The target is a protein-tyrosine-phosphatase from Xanthomonadaceae: MTHRLLIVCKGNICRSPMAEAIVRARLLRPGMQVASAGLAAMRGFPIDPKAQAALAAHGYDGSDHIARQATKVLMQQSDLVLAMEQRQVAAVLALCPTLRGRVCMLSHWQDGSDIEDPYGRDQRAFDIAFERIESCIRDWRTKL

The starting design is a 73-residue minibinder: QEEEDLTEEERKERRLSRGVAKAIRKYYAKKPKDGFSDKIQQKLKEFYDSLLDNPEDEAAIEAAVEKALAALD

This is the structural model for those sequences.
């Protein structure tokens, strides 16, 4: 049973804040915490406006998000780390080898493919990423 | 966790992050149709790293970032 869930992406302004908001709204239970961070974070930035627009269109909210760096300490304190891309899983393991078996793709229960970075693209790219992220999170419901 | 339980570096980063985020949110509220431009993002990244060396209180950080963003308009 997962108590501390960490969701990572690159900048922590697009994909992982959307995933965090969805998990917080749909999957939290007493004693569970969810957070997000970036492997190359845009520290201090709020959620990307297009990511917030995608969330808001489906009843979620990420407007209080502040991007932060995925440090070794933060990752080691997590029971499970979920990443958007396979290279991010590899990067987490390189930084924290003791996380072996506790880091995997957000898409693990589907096809295990990367969730593409929508950063710098139009709203449609963010909506596609949102839909993929929400779909993956539904499959995590019974696994957390 | 209370602020006194944090390391000095953790308190410094929290003040910086909050001040930066407040300034960006205010700037963005004036331009809700705009995305983060590469110019603004690059400038704020450099500015953020500069402020880590000498962080002020949260309000001073917010004001400094607001001034920097206004200069880019």

The site on the target is made almost entirely of loops. One runs through Ala41, Met42, Arg43, Gly44, Phe45, Pro46 and Ile47, with Pro49 just beyond it in a helix. Ser63, Asp64, His65 and Ile66 form a second stretch, and Tyr119 lies in a third. Every structure and binding outcome here is a computer prediction rather than a measurement. Each candidate is made from, and compared with, the best design so far, called the parent. The first parent is the starting design, which cannot be placed on the target with any confidence.

With F36N, the predicted association of the binder with the target seems to hold. The mutation replaces an aromatic ring in a binder loop with a small polar amide. Neither version has a reliable pose, so there are no contacts to compare, and the tie says little about what this position prefers. The parent keeps Phe36.

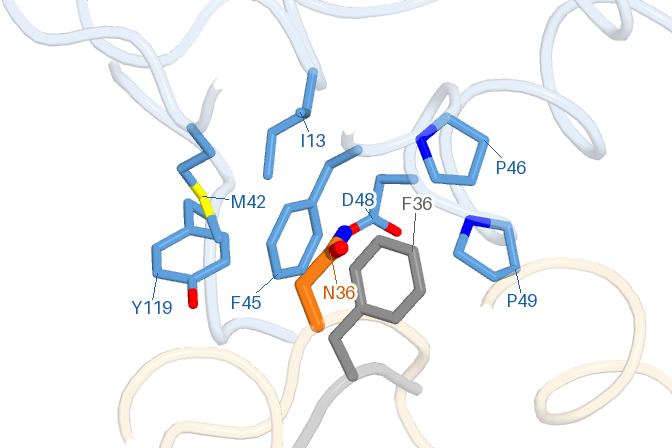
F36N, with the old side chain in gray, the new one in orange, and target residues including Phe45, Pro46 and Pro49 in blue. The close-ups each come from a single predicted structure, whose polar contacts are dashed; some don't hold up in repeat predictions, and the text doesn't count them.

Q41V is expected to improve binding greatly. The binder now takes up a well-defined pose, in which Val41, on its second helix, rests against target Met42 and Phe45. Glutamine is flexible and has an amide that needs water or hydrogen-bond partners, whereas valine is compact and nonpolar. That probably makes it much easier to bury beside a methionine and an aromatic ring. This candidate becomes the parent.

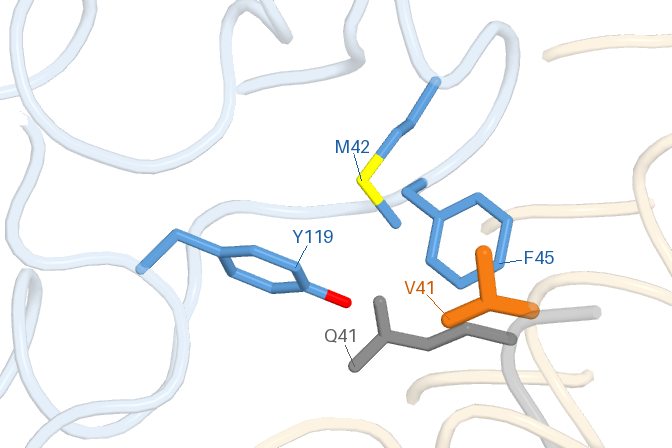
Q41V, shown with target Met42, Phe45 and Tyr119.

With A21P, predicted binding goes down sharply. In the parent, Ala21 on the first helix lies against target Ile66 and forms a backbone-to-backbone hydrogen bond with target Gly44. The proline candidate has no dependable pose. Proline lacks a backbone amide hydrogen and tends to bend helices, so it plausibly distorts the very spot where the two main chains meet. Ala21 stays.

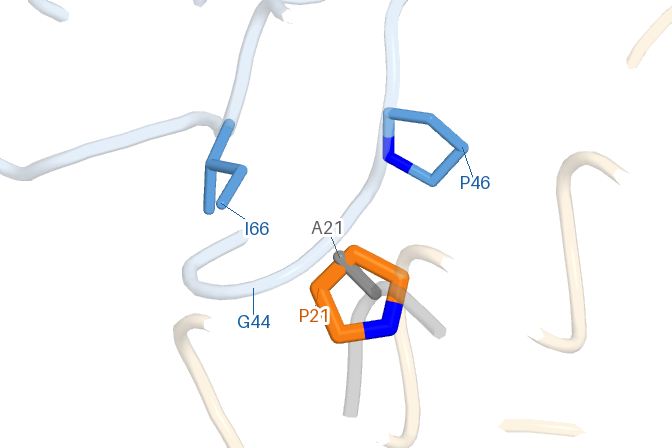
A21P beside target Gly44, Pro46 and Ile66.

Next is I24Y, which seems to hurt modelled binding badly. The parent's Ile24, also on the first helix, nestles against target Phe45 and Pro46, but with tyrosine the binder can no longer be placed reliably. A likely reading is that the long, rigid ring and its hydroxyl do not fit a space suited to a branched aliphatic side chain. The mutation is dropped.

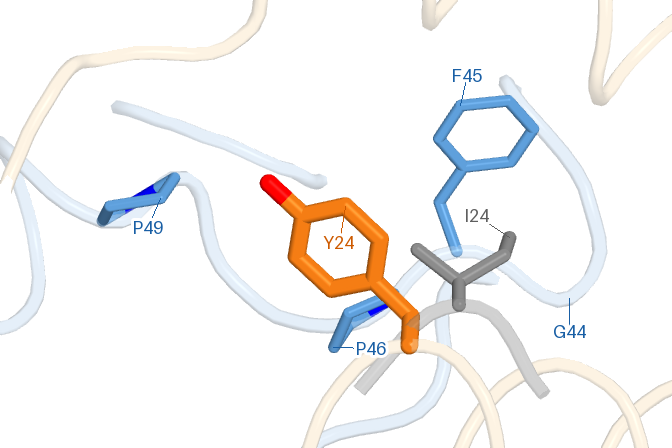
I24Y with target Gly44, Phe45, Pro46 and Pro49.

As for E13A/R25K/D49R, this candidate is predicted to bind the target far more loosely. On the parent's first helix, Glu13 only grazes target Arg43, while Arg25 leans on target Pro46 and hydrogen-bonds to the backbone of target Ser63, Asp64 and His65. On the second helix, Asp49 forms a salt bridge with target Arg43. The candidate has no clear pose. Putting a positive charge opposite that arginine is an obvious suspect, but the three mutations arrive together and the blame cannot be assigned. None is kept.

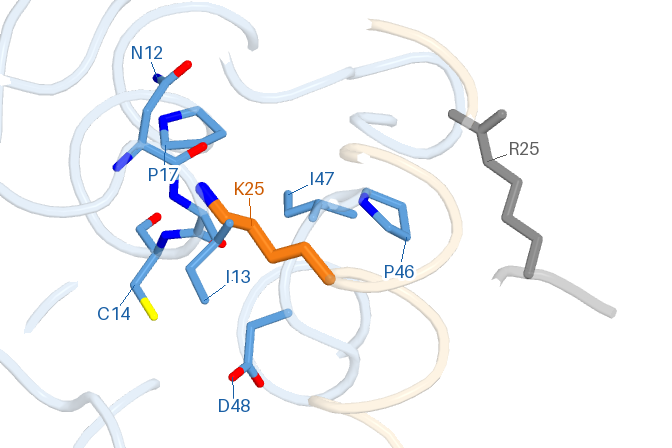
R25K, with the candidate laid onto the parent's pose and target residues including Pro46, Ile47 and Asp48 drawn.

With F36L/K45Q, the computed association with the target seems to improve. In the binder loop, Phe36 contacts target Ile13 and the stretch from Phe45 to Pro49, whereas Leu36 touches only Phe45. On the second helix, Lys45 just brushes target Met42, whereas Gln45 packs against it and hydrogen-bonds to both the backbone and the side chain of target Arg43. Binder Tyr28 also gains contact with target Pro46 and Pro49. A neutral amide that can donate and accept hydrogen bonds should suit an arginine neighbor better than a positive lysine does, and the smaller leucine may make room for Tyr28. Either mutation or both could be responsible, and both pass into the new parent.

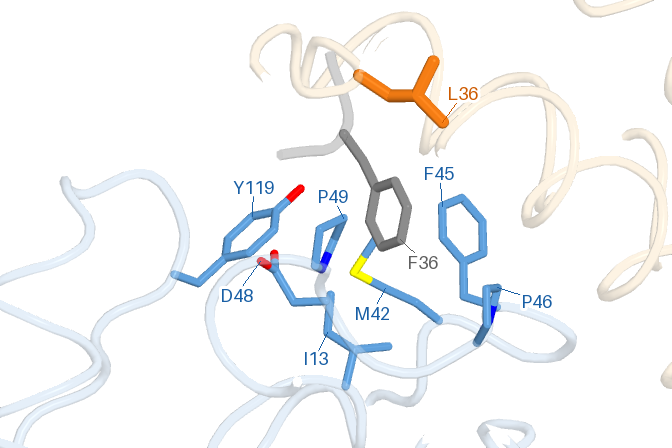
F36L among target residues including Ile13, Phe45, Pro46 and Pro49.

Y48H/D49N is expected to weaken binding substantially. Both positions lie on the binder's second helix, facing target Arg43. His48 still rests on that arginine as Tyr48 does, but Asn49 offers a neutral hydrogen bond in place of the salt bridge. Binder Gln45 also loses its packing with target Met42 and its hydrogen bonds to Arg43. New contacts, from Gln45 to target Phe45 and from binder Arg25 to target Asp64, evidently do not compensate. The network around Arg43 appears sensitive, though the effects of the smaller ring and the lost charge cannot be separated. The parent is unchanged.

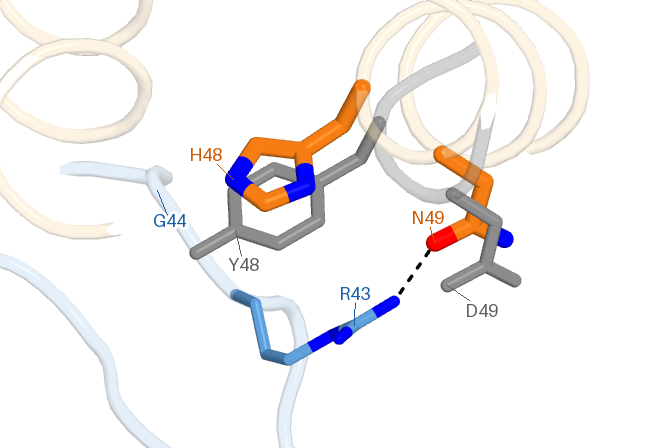
Y48H/D49N with target Arg43 and Gly44.

With R25I, predicted binding more or less stays put. Isoleucine preserves the contact with target Pro46 but cannot make arginine's hydrogen bonds to the backbone of target Ser63, Asp64 and His65. Meanwhile, the backbone of binder Gln45 gains a hydrogen bond to target Arg43. That gain may offset the loss, or the arginine's bonds may be worth little, as is common where water competes for the same partners. With no clear advantage to the change, Arg25 remains.

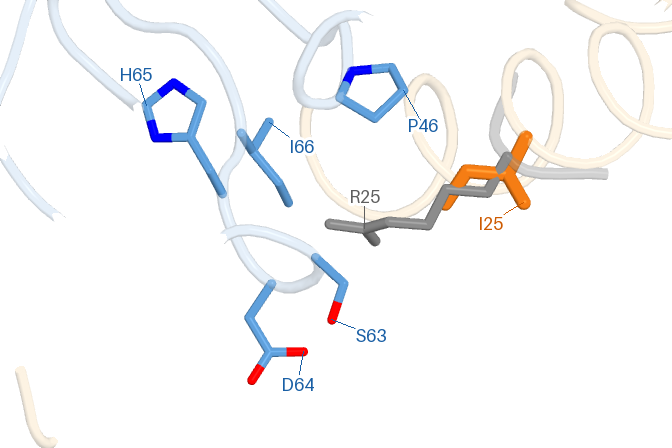
R25I beside target Pro46 and the stretch from Ser63 to Ile66.

L44V seems to do serious harm to modelled binding. Leucine and valine both contact target Phe45 from the binder's second helix, and the only interaction lost is a hydrogen bond from binder Arg25 to the backbone of target Asp64. Since R25I gives up that bond without evident cost, the contacts do not explain this result. Valine's shorter reach or weaker preference for helices might contribute. Leu44 is retained.

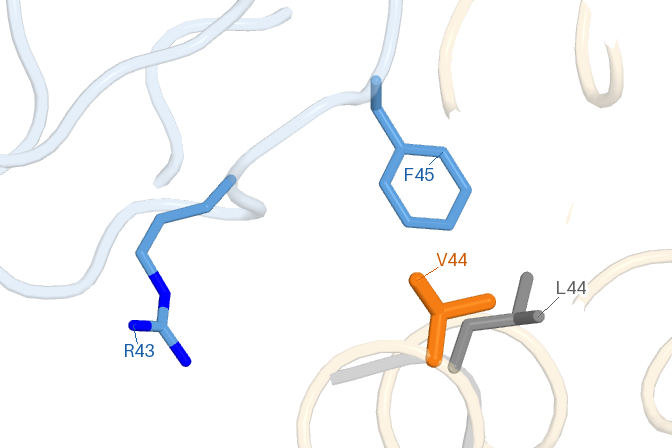
L44V with target Arg43 and Phe45.

The V20W/Y28V/D49Q candidate is computed to bind much more loosely than the parent. On the parent's first helix, Val20 sits against target Gly44 and Tyr28 covers target Pro46 and Pro49, while Asp49 on the second pairs with target Arg43. No convincing pose survives the mutations. Tryptophan may crowd the target backbone, valine may fall short of the prolines, and glutamine cannot form a salt bridge. Any of these could account for the loss, and all three mutations are discarded.

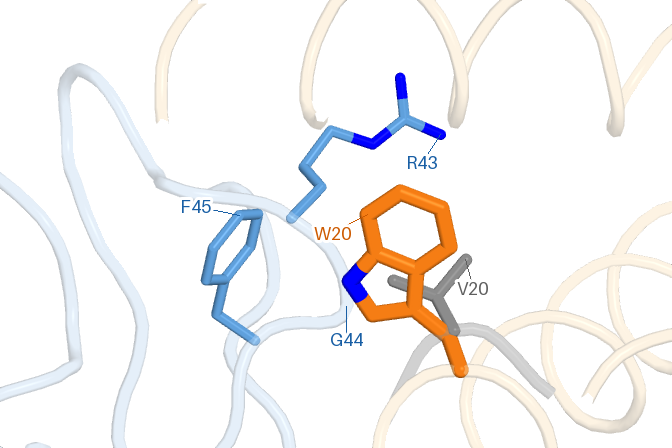
V20W next to target Arg43, Gly44 and Phe45.

With E13R/S17A, the predicted association seems to deteriorate markedly. These first-helix positions lie at the edge of the interface, where Glu13 skims target Arg43 and Ser17 skims target Gly44 and Ile66. In the candidate the pose shifts, leaving Arg13 in faint contact with target Ile66 and Ala17 with target Pro46. Repulsion from Arg43 or the loss of the serine hydroxyl might move the binder. Light contact is therefore no guarantee that residues are free to change, and neither mutation is carried forward.

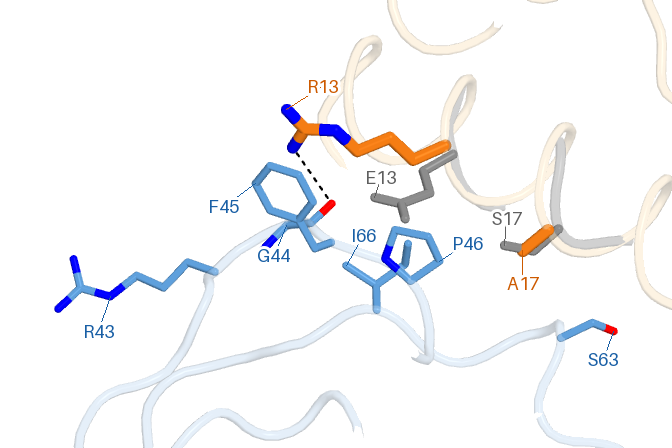
E13R/S17A, with the parent laid onto the candidate's pose near target Arg43, Gly44, Pro46 and Ile66.

T7S/R14L/R15T is expected to improve binding. Binder position 7 is in a loop and positions 14 and 15 are on the first helix, and none makes lasting contact with the target before or after mutation. The interface gains a hydrogen bond elsewhere, from the backbone of binder Gln45 to target Arg43, but R25I gains the same bond without improving, so the contacts offer no full explanation. Removing two positive charges or subtly altering the helix might help indirectly. All three mutations enter the new parent.

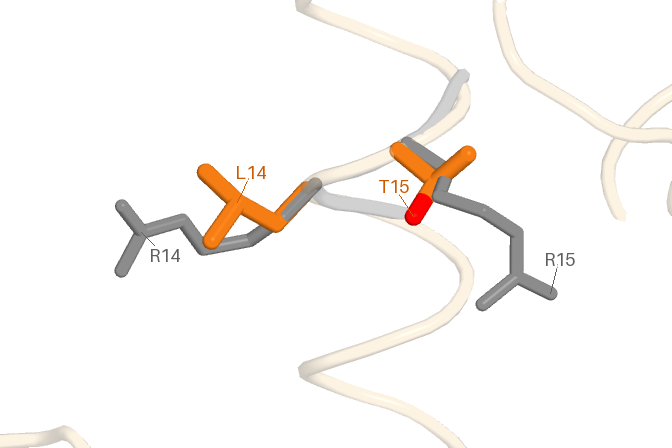
R14L/R15T, with no target residue near enough to be drawn.

With V20A, computed binding goes down steeply. Binder Val20 packs against target Gly44, which alanine scarcely reaches. Binder Gln45 also loses its packing with target Arg43 and the hydrogen bond from its own backbone to that residue, and a new hydrogen bond between binder Asp38 and target Tyr119 does not rescue the candidate. Because glycine has no side chain, the binder probably has to supply the bulk that fills this space. Val20 stays.

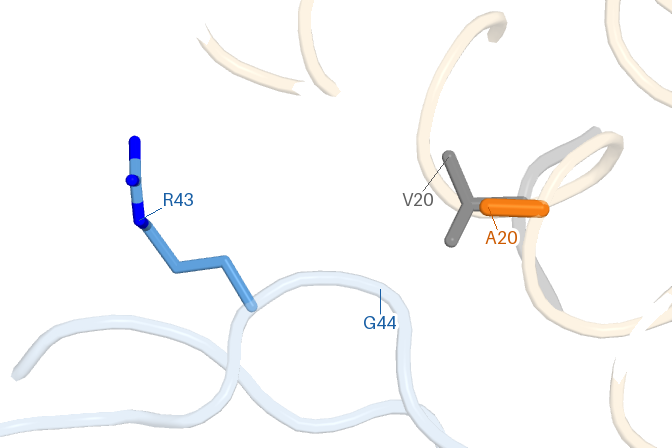
V20A with target Arg43 and Gly44.

The pairing E13R/V20A seems to hurt predicted binding severely. The binder adopts a different pose, in which Arg13 lies against target Phe45, replacing the glancing contact of Glu13 with target Arg43, and Ala20 has no consistent partner. V20A is already damaging alone, so the part played by E13R is uncertain, but its new contact plainly does not make up the loss. The parent stands.

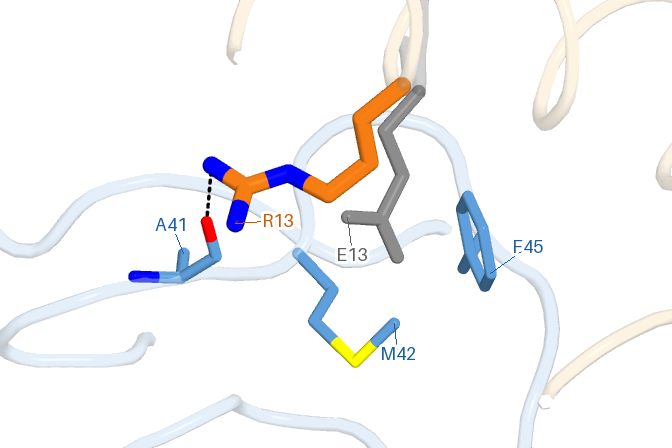
E13R, with the parent laid onto the candidate's pose near target Ala41, Met42 and Phe45.

As for Q45D, the binder is predicted to hold the target far more loosely. The parent's Gln45 packs against target Met42 and Arg43 and hydrogen-bonds to that arginine through both side-chain and backbone atoms. With aspartate, no trustworthy pose emerges. A negative charge might look attractive beside an arginine, but aspartate is shorter and its charged side chain cannot donate a hydrogen bond, which probably matters more here. The mutation is not kept.

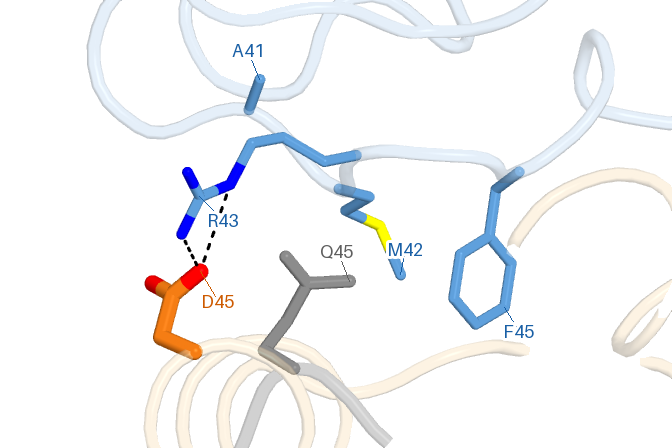
Q45D with target Ala41, Met42, Arg43 and Phe45.

With Q45G, the modelled association seems to deteriorate greatly. Glycine removes the side chain that engages target Met42 and Arg43, and the binder again lacks a settled pose. It may also loosen the second helix. Taken with the aspartate result, this suggests that the position depends on glutamine's combination of reach and hydrogen bonding. Gln45 remains.

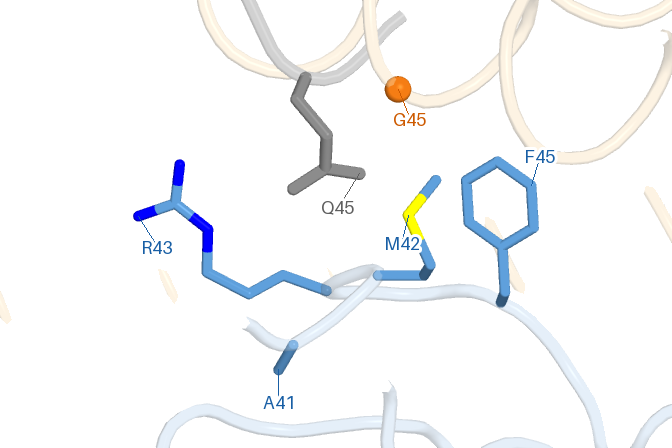
Q45G with target Ala41, Met42, Arg43 and Phe45.

The best design overall carries T7S/R14L/R15T/F36L/Q41V/K45Q. It has a confidently modelled interface and is predicted to bind far better than the starting design.

Its sequence is: QEEEDLSEEERKELTLSRGVAKAIRKYYAKKPKDGLSDKIVQKLQEFYDSLLDNPEDEAAIEAAVEKALAALD

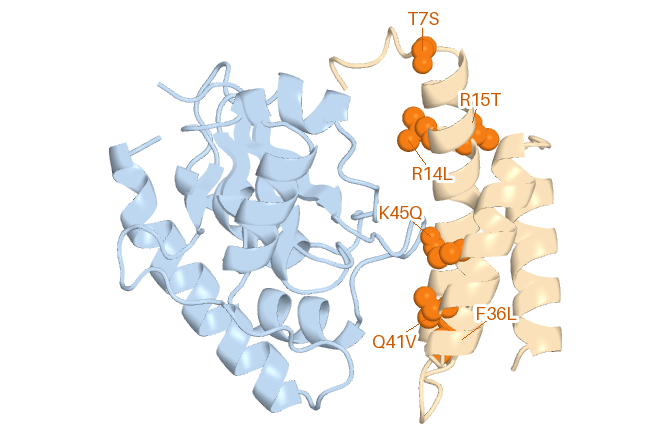
The whole final complex, with the target in pale blue, the binder in pale orange, and the side chains that differ from the start as orange spheres.

Against this target, the predictions favor a binder that closely covers the loop from Met42 to Pro46. Target Phe45 is surrounded by aliphatic side chains from binder Ile24, Leu36, Val41 and Leu44, with Val41, which also reaches target Met42, giving the clearest gain from a single mutation. At target Gly44, they favor the modest bulk of binder Val20 beside a small, helix-friendly Ala21. Binder Tyr28 lays its ring over target Pro46 and Pro49, while binder position 25 accepts arginine or isoleucine, both of which contact Pro46. Target Arg43 is best met by an amide at binder Gln45, an aromatic ring at Tyr48 and a negative charge at Asp49, although Tyr28, Tyr48 and Asp49 are only ever changed alongside other residues.

The changes to avoid in the binder, by the same predictions, are proline at 21, tyrosine at 24, shorter side chains at 20, 44 or 45, and probably arginine at 13 or loss of the charge at 49. Mutations away from the interface can still help predicted binding, even when the contacts do not show why.